Researcher: The target is a peptidase inhibitor family I36 protein from Streptomyces, possibly one domain of it, and the binder is a nanobody. Here are the two chains.
Target sequence: MKRLKVLFGATSVLLGGFFAASASAQIQHSPDDCPDKHFCVWSESNYEGKLDTTHQDALPPRSCTWLGVDAKSVVNNTDYNVNTYSKAGGGCGPTKRPHTIRSHERNWNMPVFAHIGYVYKGD
Starting nanobody: QVQLQESGGGLVQPGGSLRLSCAASGTGYLSYLVGWYRQAPGKERELVASIKSNGLANYAESVEGRFTISRDNVKNTLYLQMNSLKPEDTAMYYCRDYLTDSWGQGTQVTVSS

Structure prediction before any mutation:
Amino acid sequence: MKRLKVLFGATSVLLGGFFAASASAQIQHSPDDCPDKHFCVWSESNYEGKLDTTHQDALPPRSCTWLGVDAKSVVNNTDYNVNTYSKAGGGCGPTKRPHTIRSHERNWNMPVFAHIGYVYKGD
Amino acid sequence: QVQLQESGGGLVQPGGSLRLSCAASGTGYLSYLVGWYRQAPGKERELVASIKSNGLANYAESVEGRFTISRDNVKNTLYLQMNSLKPEDTAMYYCRDYLTDSWGQGTQVTVSS
């Protein structure tokens, strides 16, 4: 995540200026936006789109949690491996095989078959 | 800083209903993720239900189908509608704001004939 504030514009020697271009932009699409102890997913790759965060203690034991979207990028800042299932792949169920996001792992671009829709807290 | 206050507990017969409220007070607001916990005597505090600001809710298996969590972001209040109450639902019920790790003081629910 990076804060860029544009107060005075300067970019390159060819544009005749000192680089003072700062954009006052809050980067909303950074993996560092995922708080500690949270499982975070984004609706688009590269941590773009809608961010959904879930505190690890808010995941009920022994049940799958629907995240509301098949997400394409992820940060697992929880203490757990998180087993994930895509809704498009038939959802969460006893015959479904998970794709596991390990504790403190991230992935900027989940493949189509492993988009993240349901989660189940692992060990 | 959010200050949380539960209310709506009481004594009820098996099969009855109660609605718990958790109000955020002062200048504080409920965060993106809030929930209800309960603790019966001699047991660990357990998650009952949680709800996100977009309305997505999750429930413990023991209460699914009987309890409904909801939130009113305008009134800054979290609710738990408890139907078909059983003696095993007897506990102190707490609300929690996960962002600030804030807890209310609890409200007692007692289900006995």
């Amino acid at each position: 995540m990076k804060r860029l504030k544009v107060l005075f514009g300067a970019t390159s020697v060819l544009l005749g200026g000192f680089f003072a271009a700062s954009a006052s932009a809050q980067i909303q699409h950074s993996p560092d936006d995922c708080p500690d102890k949270h499982f975070c997913v984004w609706s688009e790759s590269n941590y773009e789109g809608k961010l959904d965060t879930t505190h690890q203690d808010a995941l009920p034991p022994r049940s799958c949690t629907w995240l509301g979207v098949d997400a394409k990028s992820v940060v697992n800042n929880t203490d757990y491996n998180v087993n994930t299932y895509s809704k498009a792949g038939g959802g969460c169920g006893p015959t479904k095989r998970p794709h596991t996001i390990r504790s403190h792992e991230r992935n900027w671009n989940m493949p189509v078959f492993a988009h993240i829709g349901y989660v189940y807290k692992g060990d | 800083q959010v200050q949380l206050q539960e209310s709506g507990g009481g004594l009820v017969q098996p099969g009855g209903s109660l609605r718990l409220s958790c109000a955020a007070s002062g200048t504080g607001y409920l965060s993106y993720l809030v929930g209800w916990y309960r603790q019966a005597p001699g047991k660990e505090r357990e998650l009952v239900a949680s709800i996100k600001s977009n309305g997505l809710a999750n429930y413990a298996e023991s209460v699914e189908g009987r309890f409904t969590i909801s939130r009113d972001n305008v009134k800054n209040t979290l609710y738990l509608q408890m139907n078909s109450l059983k003696p095993e639902d007897t506990a102190m019920y707490y609300c929690r704001d996960y962002l600030t790790d804030s807890w209310g003081q609890g409200t007692q629910v007692t289900v006995s004939s």
Where does the nanobody sit, and how firm is the evidence?

Modeller: Structures and outcomes alike are computed, not measured: the effect of each mutation is read from how a structure prediction model scores the interface. Whether any of these nanobodies really binds is unknown. Numbering simply runs along each chain, so it is not a standard antibody scheme.

In the starting model, all three CDRs and part of the framework face a strand and the short helix after it on the target. From CDR1, Y32 hydrogen-bonds to target H38, and L33 packs against target H55 and A58. From CDR2, K52 forms a salt bridge with target D52 and hydrogen bonds with T53 and T54, while S50 hydrogen-bonds to the backbone of A58. L56 lies against target L67, and N58 against P60 and T65. From CDR3, R96 pairs with the acid of target D57, and Y98 packs on H55, D57 and A58. Framework residues Y37 and L47 add contacts around D57, A58 and P60.

Researcher: Take Y32P+S50I first. Y32 holds target H38 by a hydrogen bond, and S50 holds the backbone of A58. What happens when both change?

Modeller: The pair is predicted to be damaging, so the parent stays as it is. The model gives no reliable placement, so new contacts can't be read. A likely reason is that neither proline nor isoleucine has a side chain able to replace the lost hydrogen bonds. The two mutations are not separated here.

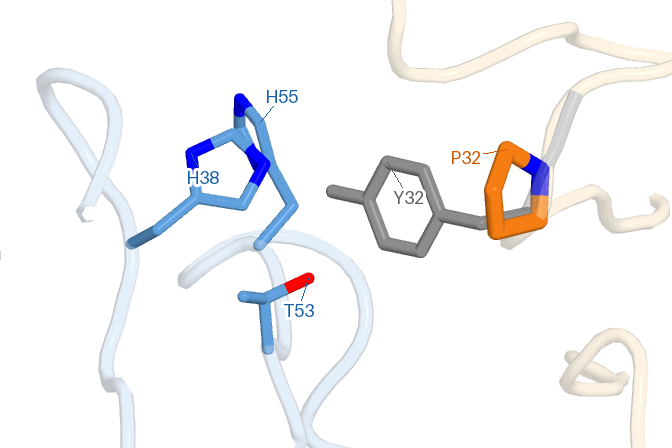
Close-up of Y32P laid onto the parent's pose, with the old side chain gray, the new one orange and target residues H38, T53 and H55 blue. In every panel, a dashed line is a polar contact in that particular model; the description keeps to bonds found in a majority of the models.

Researcher: Next is Y98F, in CDR3. The tyrosine packs on target H55, D57 and A58. Does its hydroxyl matter?

Modeller: This mutation is predicted to be tolerated, with no real difference from the parent, which is kept. F98 packs on the same three target residues. Elsewhere N58 gains a hydrogen bond to target T65, while Y37 loses its bond to the backbone of D57 and L47 loses P60. The likely reading is that the aromatic ring supplies most of what this position offers, since the hydroxyl makes no hydrogen bond to the target in the parent.

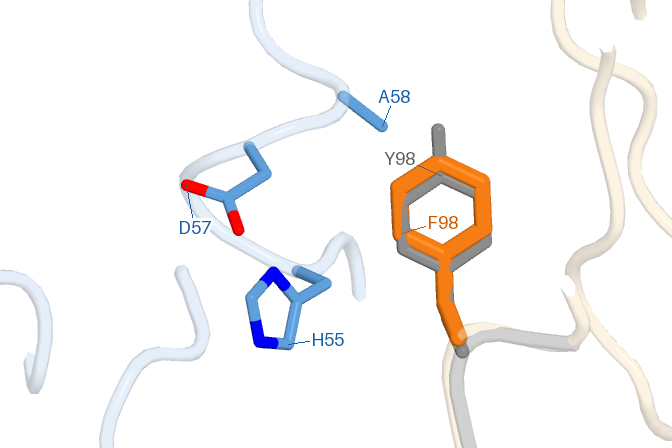
Close-up of Y98F, with the old binder laid onto the new pose, beside target H55, D57 and A58.

Researcher: One position along, L99W. L99 has no steady contact with the target in this parent. What does a large aromatic do there?

Modeller: It comes out behind in the prediction, and the parent is unchanged. The placement is too uncertain to say what W99 touches. Tryptophan is much bulkier than leucine, so crowding is possible, but the contacts don't establish it.

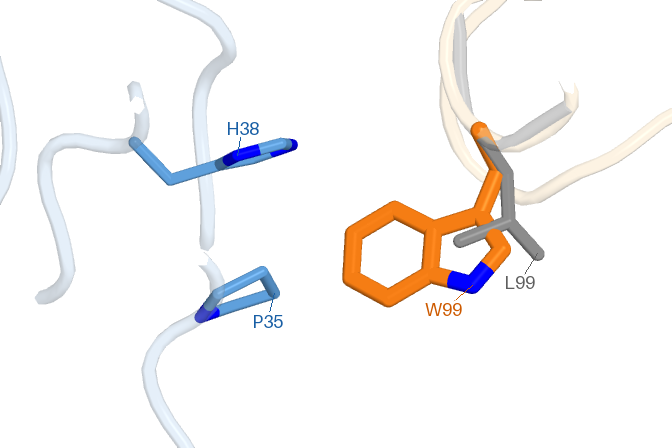
Close-up of L99W laid onto the parent's pose, near target P35 and H38.

Researcher: What about Y32F+Y98F? Y32 has its hydrogen bond to target H38, and Y98 its packing on H55, D57 and A58.

Modeller: The double variant is predicted to be damaging, and the parent stands. Its pose is not dependable enough to list contacts. Phenylalanine has no hydroxyl, so F32 can't make the side-chain hydrogen bond that Y32 makes. Y98F alone is tolerated, which points suspicion at Y32F or at the combination, but Y32F is not isolated.

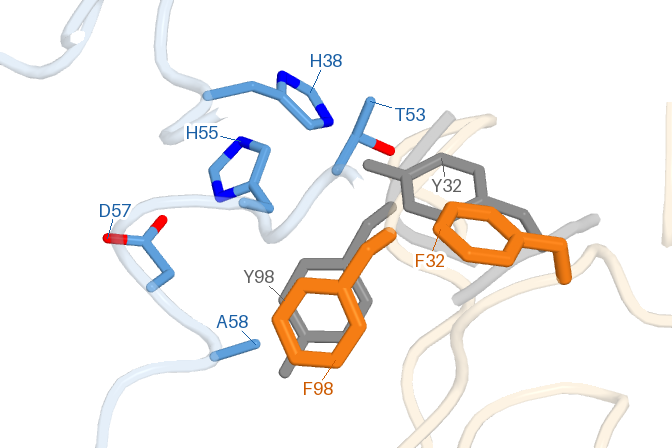
Close-up of Y32F and Y98F, with target H38, T53, H55, D57 and A58.

Researcher: And Y32K by itself? It replaces the same tyrosine, bonded to target H38, with a flexible positive chain.

Modeller: Y32K falls behind the parent in the prediction, so nothing is carried forward. Again there is no trustworthy view of the new side chain. Lysine can still hydrogen-bond but lacks the aromatic ring, so the ring may matter too; that is only an inference.

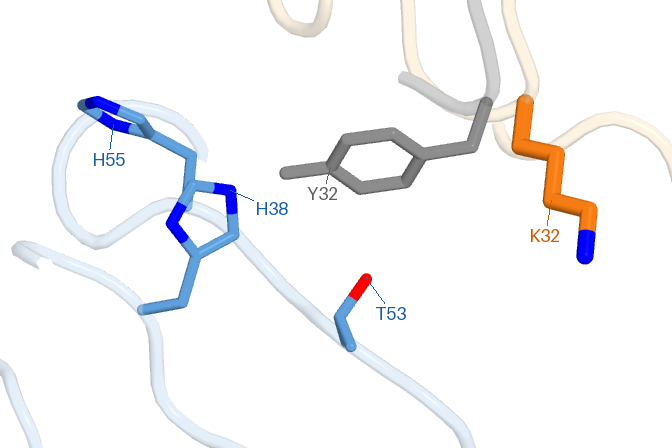
Close-up of Y32K, with target H38, T53 and H55.

Researcher: Then Y32F+Y98M. The old contacts are the same: Y32 to target H38, and Y98 against H55, D57 and A58. Does a flexible, nonpolar residue at 98 change the picture?

Modeller: The prediction is again unfavorable, and the parent remains. The contacts of F32 and M98 can't be read with confidence. F32 lacks the hydroxyl, as before, but since both positions change, the result does not judge methionine at 98 on its own.

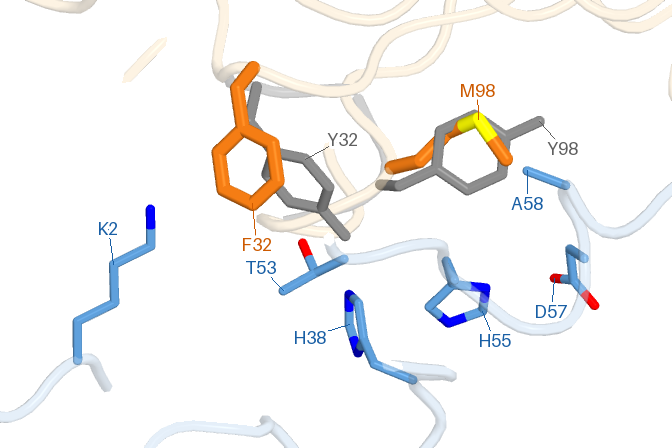
Close-up of Y32F and Y98M, with target K2, H38, T53, H55, D57 and A58.

Researcher: Moving to CDR2, K52Q. K52 has the salt bridge with target D52, a hydrogen bond to the backbone of T53, and both a hydrogen bond and packing at T54.

Modeller: K52Q is predicted to be damaging, and the parent keeps its lysine. The model doesn't settle on a clear position for Q52. The simplest explanation is charge: glutamine is polar but neutral, so it can't form a salt bridge with target D52.

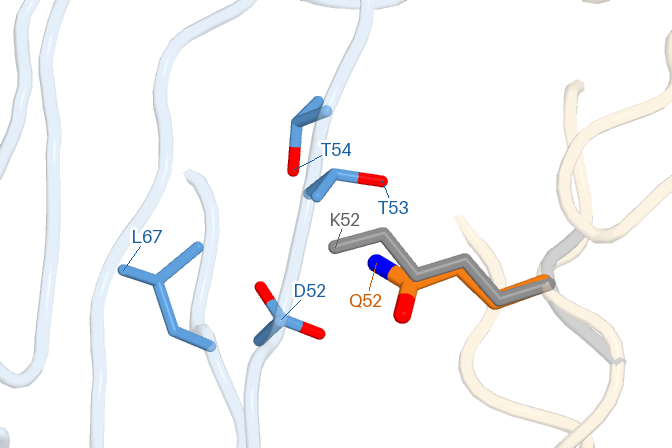
Close-up of K52Q laid onto the parent's pose, with target D52, T53, T54 and L67.

Researcher: Back in CDR1, L33E swaps a nonpolar side chain for an acid. L33 packs on target H55 and A58. How does that fare?

Modeller: L33E is predicted to be strongly advantageous, and it becomes the new parent. E33 packs on target T54 and A58 and hydrogen-bonds to the backbone of H55. Around it, Y32 trades its hydrogen bond to H38 for one to D52, and S50 now packs on A58. Glutamate probably suits this spot because it can hydrogen-bond as well as pack, where leucine can only pack.

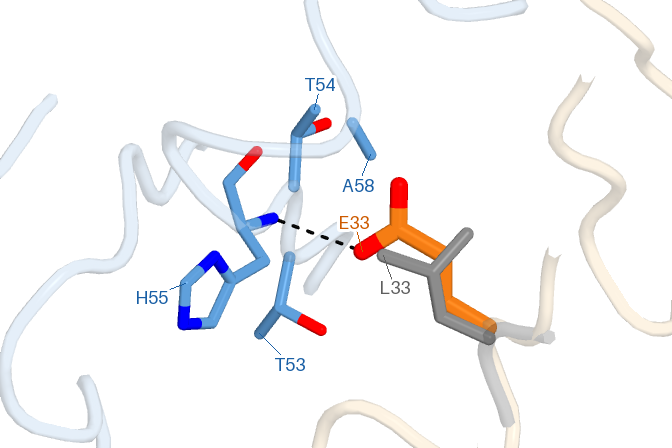
Close-up of L33E, with target T53, T54, H55 and A58.

Researcher: With E33 in the parent, consider L56I+Y98F. L56 now packs on target W66, and Y98 on H55, D57 and A58.

Modeller: Together they come out ahead in the prediction, so both are carried forward. I56 still packs on W66, and F98 keeps H55 but not D57 or A58. E33 gains a hydrogen bond to target H38 and packing on H55 while leaving A58, and Y32 now packs on D52. Y37 loses its bond to the backbone of D57, and L47 loses P60. The new E33 contacts may be what helps, but the credit can't be divided between the two mutations.

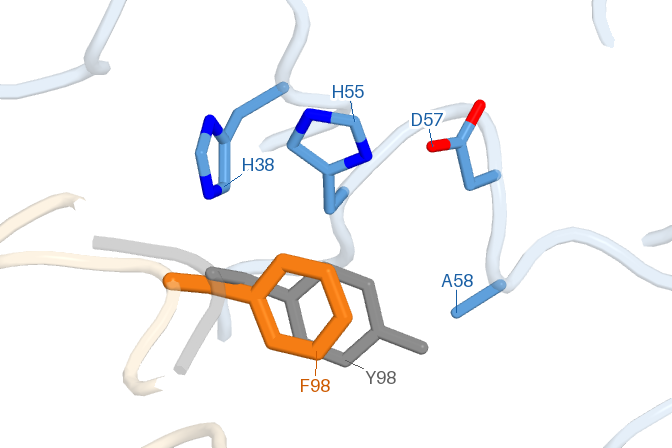
Close-up of Y98F, with target H38, H55, D57 and A58.

Researcher: On that parent, Y32F+R96K. Y32 hydrogen-bonds to and packs on target D52, and R96 forms a salt bridge with D57. Is a lysine an adequate stand-in for the arginine?

Modeller: The pair is predicted to be damaging, and the parent holds. F32 still packs on D52 but has lost the hydrogen bond. K96 makes no steady contact, although it keeps the positive charge, and I56 no longer packs on W66. Losing two polar links to target acids is a plausible cause, with the shares of the two mutations unknown.

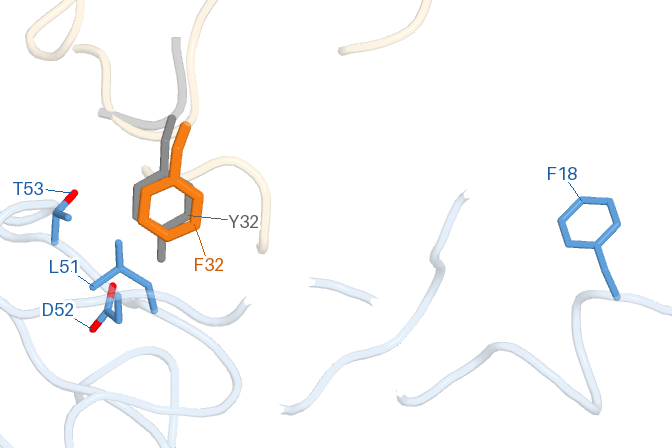
Close-up of Y32F, with target F18, L51, D52 and T53.

Researcher: Now L99D. In the current parent, L99 packs on target H38. Would an acid do better beside a histidine?

Modeller: L99D lands behind the parent, which is retained. D99 does hydrogen-bond to H38, and both R96 and F98 gain packing near D57. In exchange, E33 loses its hydrogen bond to H38 and its packing on H55, and Y32 stops packing on D52. One inference is that a second acid near H38 competes with E33 for the same partner.

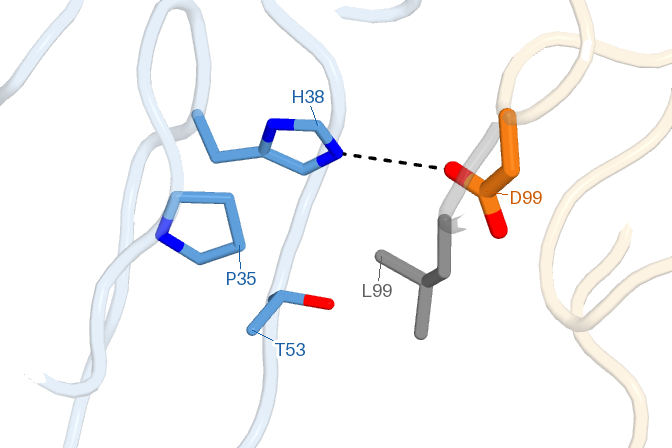
Close-up of L99D, with target P35, H38 and T53.

Researcher: K52I next. K52 still has its salt bridge with target D52, its hydrogen bonds to T54 and the T53 backbone, and packing on D52 and T54.

Modeller: The prediction is heavily against it, and the parent keeps K52. No dependable contacts can be listed for I52. Isoleucine has neither charge nor a polar group, so it can replace neither the salt bridge nor the hydrogen bonds, which probably accounts for the large drop.

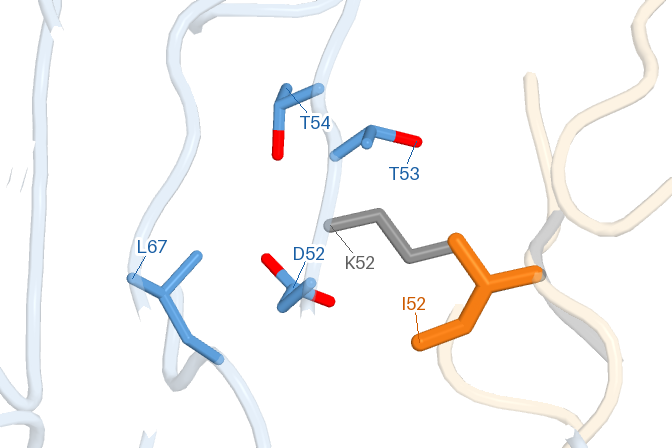
Close-up of K52I laid onto the parent's pose, with target D52, T53, T54 and L67.

Researcher: How about S50G+F98I? S50 makes only a marginal contact with target A58, and F98 packs on H55.

Modeller: This variant is predicted to be severely damaging, so the parent is unchanged. The whole pose shifts. G50 has no steady contact, while I98 packs on both H55 and A58. Y37 exchanges its bond to D57 for one to that residue's backbone, R96 packs on D57, and Y32 loses D52 altogether. The contacts directly at 98 therefore don't explain the result; the lost Y32 contacts may contribute. Neither mutation is tested alone.

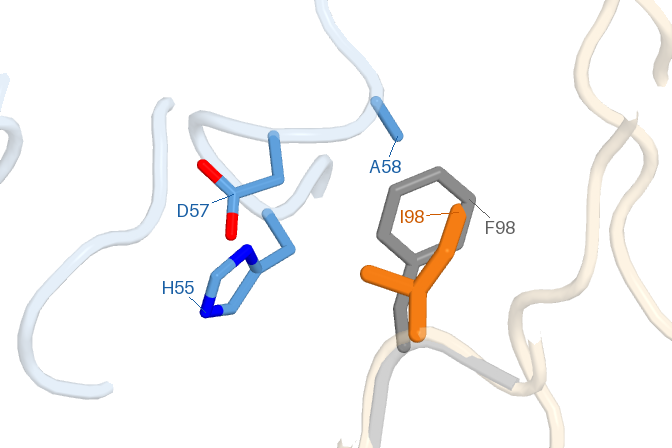
Close-up of F98I, with the old binder laid onto the new pose, beside target H55, D57 and A58.

Researcher: Consider N58K+R96Y. N58 hydrogen-bonds to target T65, and R96 has its salt bridge with D57.

Modeller: It comes out far behind in the prediction, and the parent stays. The model leaves both new side chains without a reliable placement. Tyrosine carries no positive charge to pair with target D57, a likely part of the problem, though the effect of N58K can't be separated from it.

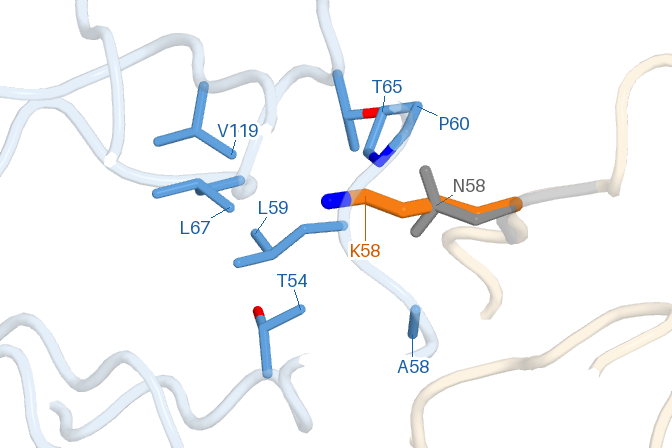
Close-up of N58K laid onto the parent's pose, with target T54, A58, L59, P60, T65, L67 and V119.

Researcher: Then two neighbors in CDR3, F98M+L99I. F98 packs on target H55, and L99 on H38.

Modeller: The pair is predicted to be advantageous, and both mutations enter the parent. M98 still packs on H55, and its backbone now hydrogen-bonds to H38. I99 makes only light contact with M1, P35, H38 and T53. Both replacements keep these positions nonpolar, and the added backbone bond may help, but neither mutation can claim the gain alone.

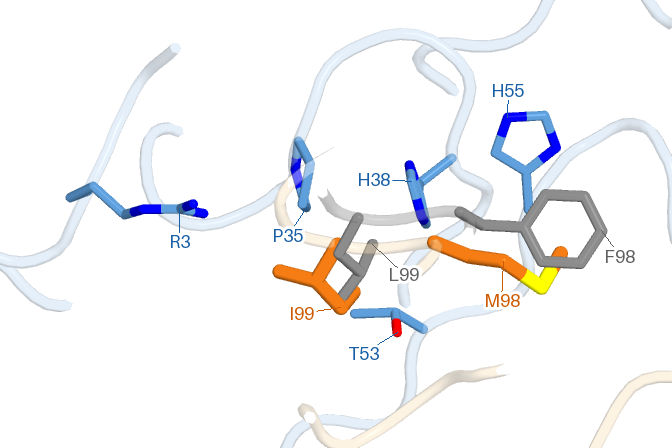
Close-up of F98M and L99I, with target R3, P35, H38, T53 and H55.

Researcher: With that parent, E33S+N58F. E33 hydrogen-bonds to target H38, T53 and the H55 backbone, and packs on T54 and H55. N58 hydrogen-bonds to T65.

Modeller: The double variant is predicted to be damaging, and the parent remains. S33 has no steady contact with the target. F58 packs on A58 and P60 but gives up the bond to T65. Serine is polar but shorter and uncharged, so it probably can't cover what glutamate does; how much N58F adds is unresolved.

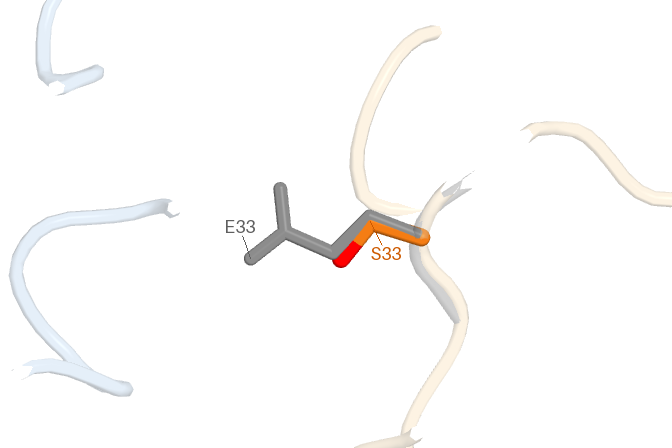
Close-up of E33S, with the old binder laid onto the new pose and no target residue drawn.

Researcher: What if the charge at 33 is reversed, in E33R+R96G? E33 has the contacts just described, and R96 its salt bridge with target D57.

Modeller: The outcome is predicted to be much worse than the parent, which is kept. The pose can't be trusted at either position. Glycine has no side chain to pair with D57, and arginine reverses the charge at 33; either could be responsible, or both.

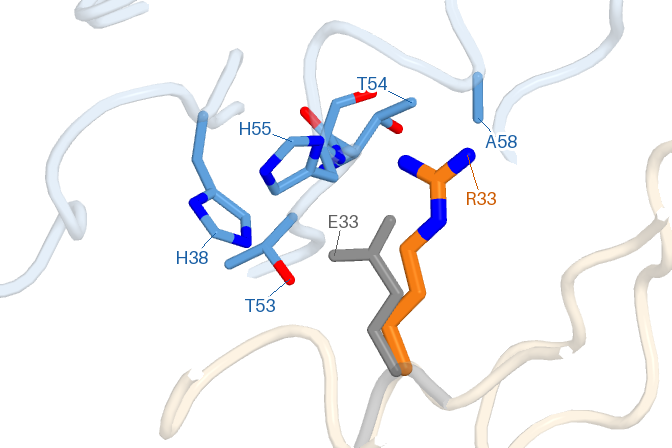
Close-up of E33R laid onto the parent's pose, with target H38, T53, T54, H55 and A58.

Researcher: Y32K+I99L revisits two positions. Y32 hydrogen-bonds to and packs on target D52, and I99 lightly touches M1, P35, H38 and T53.

Modeller: The prediction places it behind, so the parent carries on. K32 has no steady contact, despite target D52 being an acid. L99 packs on H38, and I56 gains L67, but E33 loses its hydrogen bond to T53. The loss of Y32's contacts is the likelier cause, in line with Y32K alone being damaging in the starting design, though I99L is not isolated.

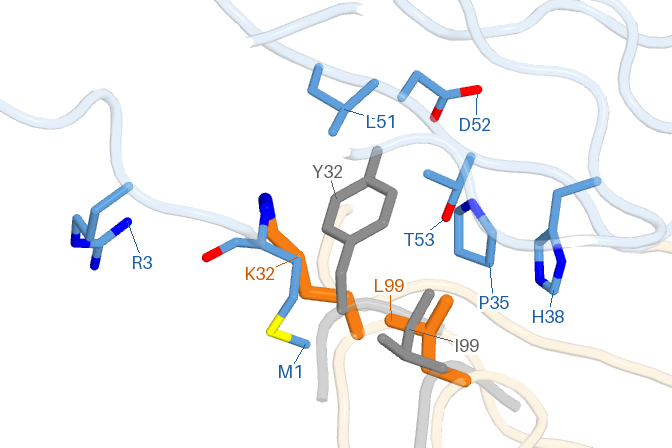
Close-up of Y32K and I99L, with target M1, R3, P35, H38, L51, D52 and T53.

Researcher: And R96P alone? R96 forms the salt bridge with target D57.

Modeller: R96P is predicted to be severely damaging, and the parent is kept. P96 has no steady contact with the target. I99 gains packing on P35, but Y32 loses D52 and E33 loses its hydrogen bond to H38. Proline has no charge to offer D57, which is the probable root of the drop.

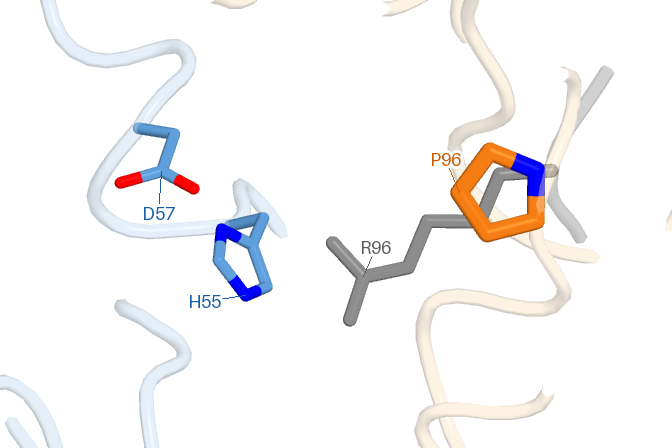
Close-up of R96P, with target H55 and D57.

Researcher: Which design stands best overall, and what does it carry?

Modeller: The last parent does, with L33E+L56I+Y98M+L99I relative to the start. It is predicted to be far better than the starting design, with a confidently modelled interface.
Final nanobody: QVQLQESGGGLVQPGGSLRLSCAASGTGYLSYEVGWYRQAPGKERELVASIKSNGIANYAESVEGRFTISRDNVKNTLYLQMNSLKPEDTAMYYCRDMITDSWGQGTQVTVSS

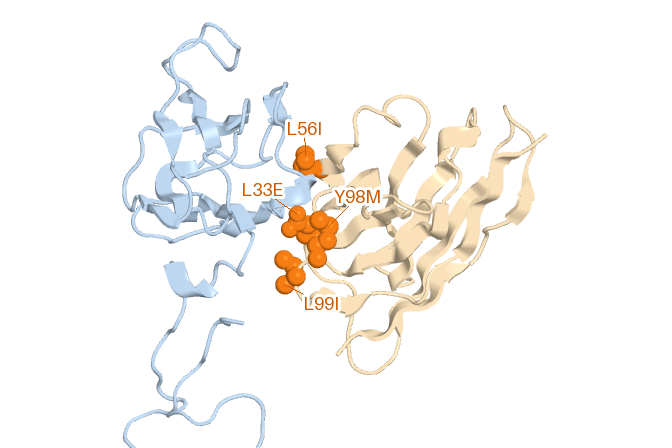
The whole final complex, with the target pale blue, the binder pale orange and the side chains that differ from the start shown as orange spheres.

Researcher: So what does this target want from a binder?

Modeller: The predictions favor charge and hydrogen bonding matched to a few target residues, with modest nonpolar packing alongside.

Two positive positions stand out. At 52, lysine meets target D52, T53 and T54, and neither glutamine nor isoleucine replaces it. At 96, arginine pairs with target D57. Proline alone is badly damaging there, and lysine, tyrosine and glycine all appear in losing variants, though each time with a second mutation.

At 33, an acid is favored. Glutamate gives the clearest single gain and reaches target H38, T53 and H55; serine and arginine fall behind, but in company with other changes. At 32, keep tyrosine, which ends up bonded to target D52. Lysine alone is damaging in the starting design, and every variant with phenylalanine or proline there also loses, none of them in isolation.

At 98, a nonpolar side chain against target H55 suits. Phenylalanine matches tyrosine in the start, and methionine joins a winning pair later, yet methionine also sits in a losing pair, and so does isoleucine, so context matters. At 99, stay nonpolar and moderate in size: tryptophan and aspartate are each damaging alone, while leucine against isoleucine is unsettled. Isoleucine at 56 packs on target W66, but its own effect is unknown. Asparagine at 58 bonds to target T65 and is best left alone, with the same caution.

What to avoid, then, is removing the positive charge at 52 or 96, giving up the tyrosine at 32, or placing bulk or an acid at 99. A new contact is not enough by itself: several losing variants gain one while loosening Y32 or E33 elsewhere.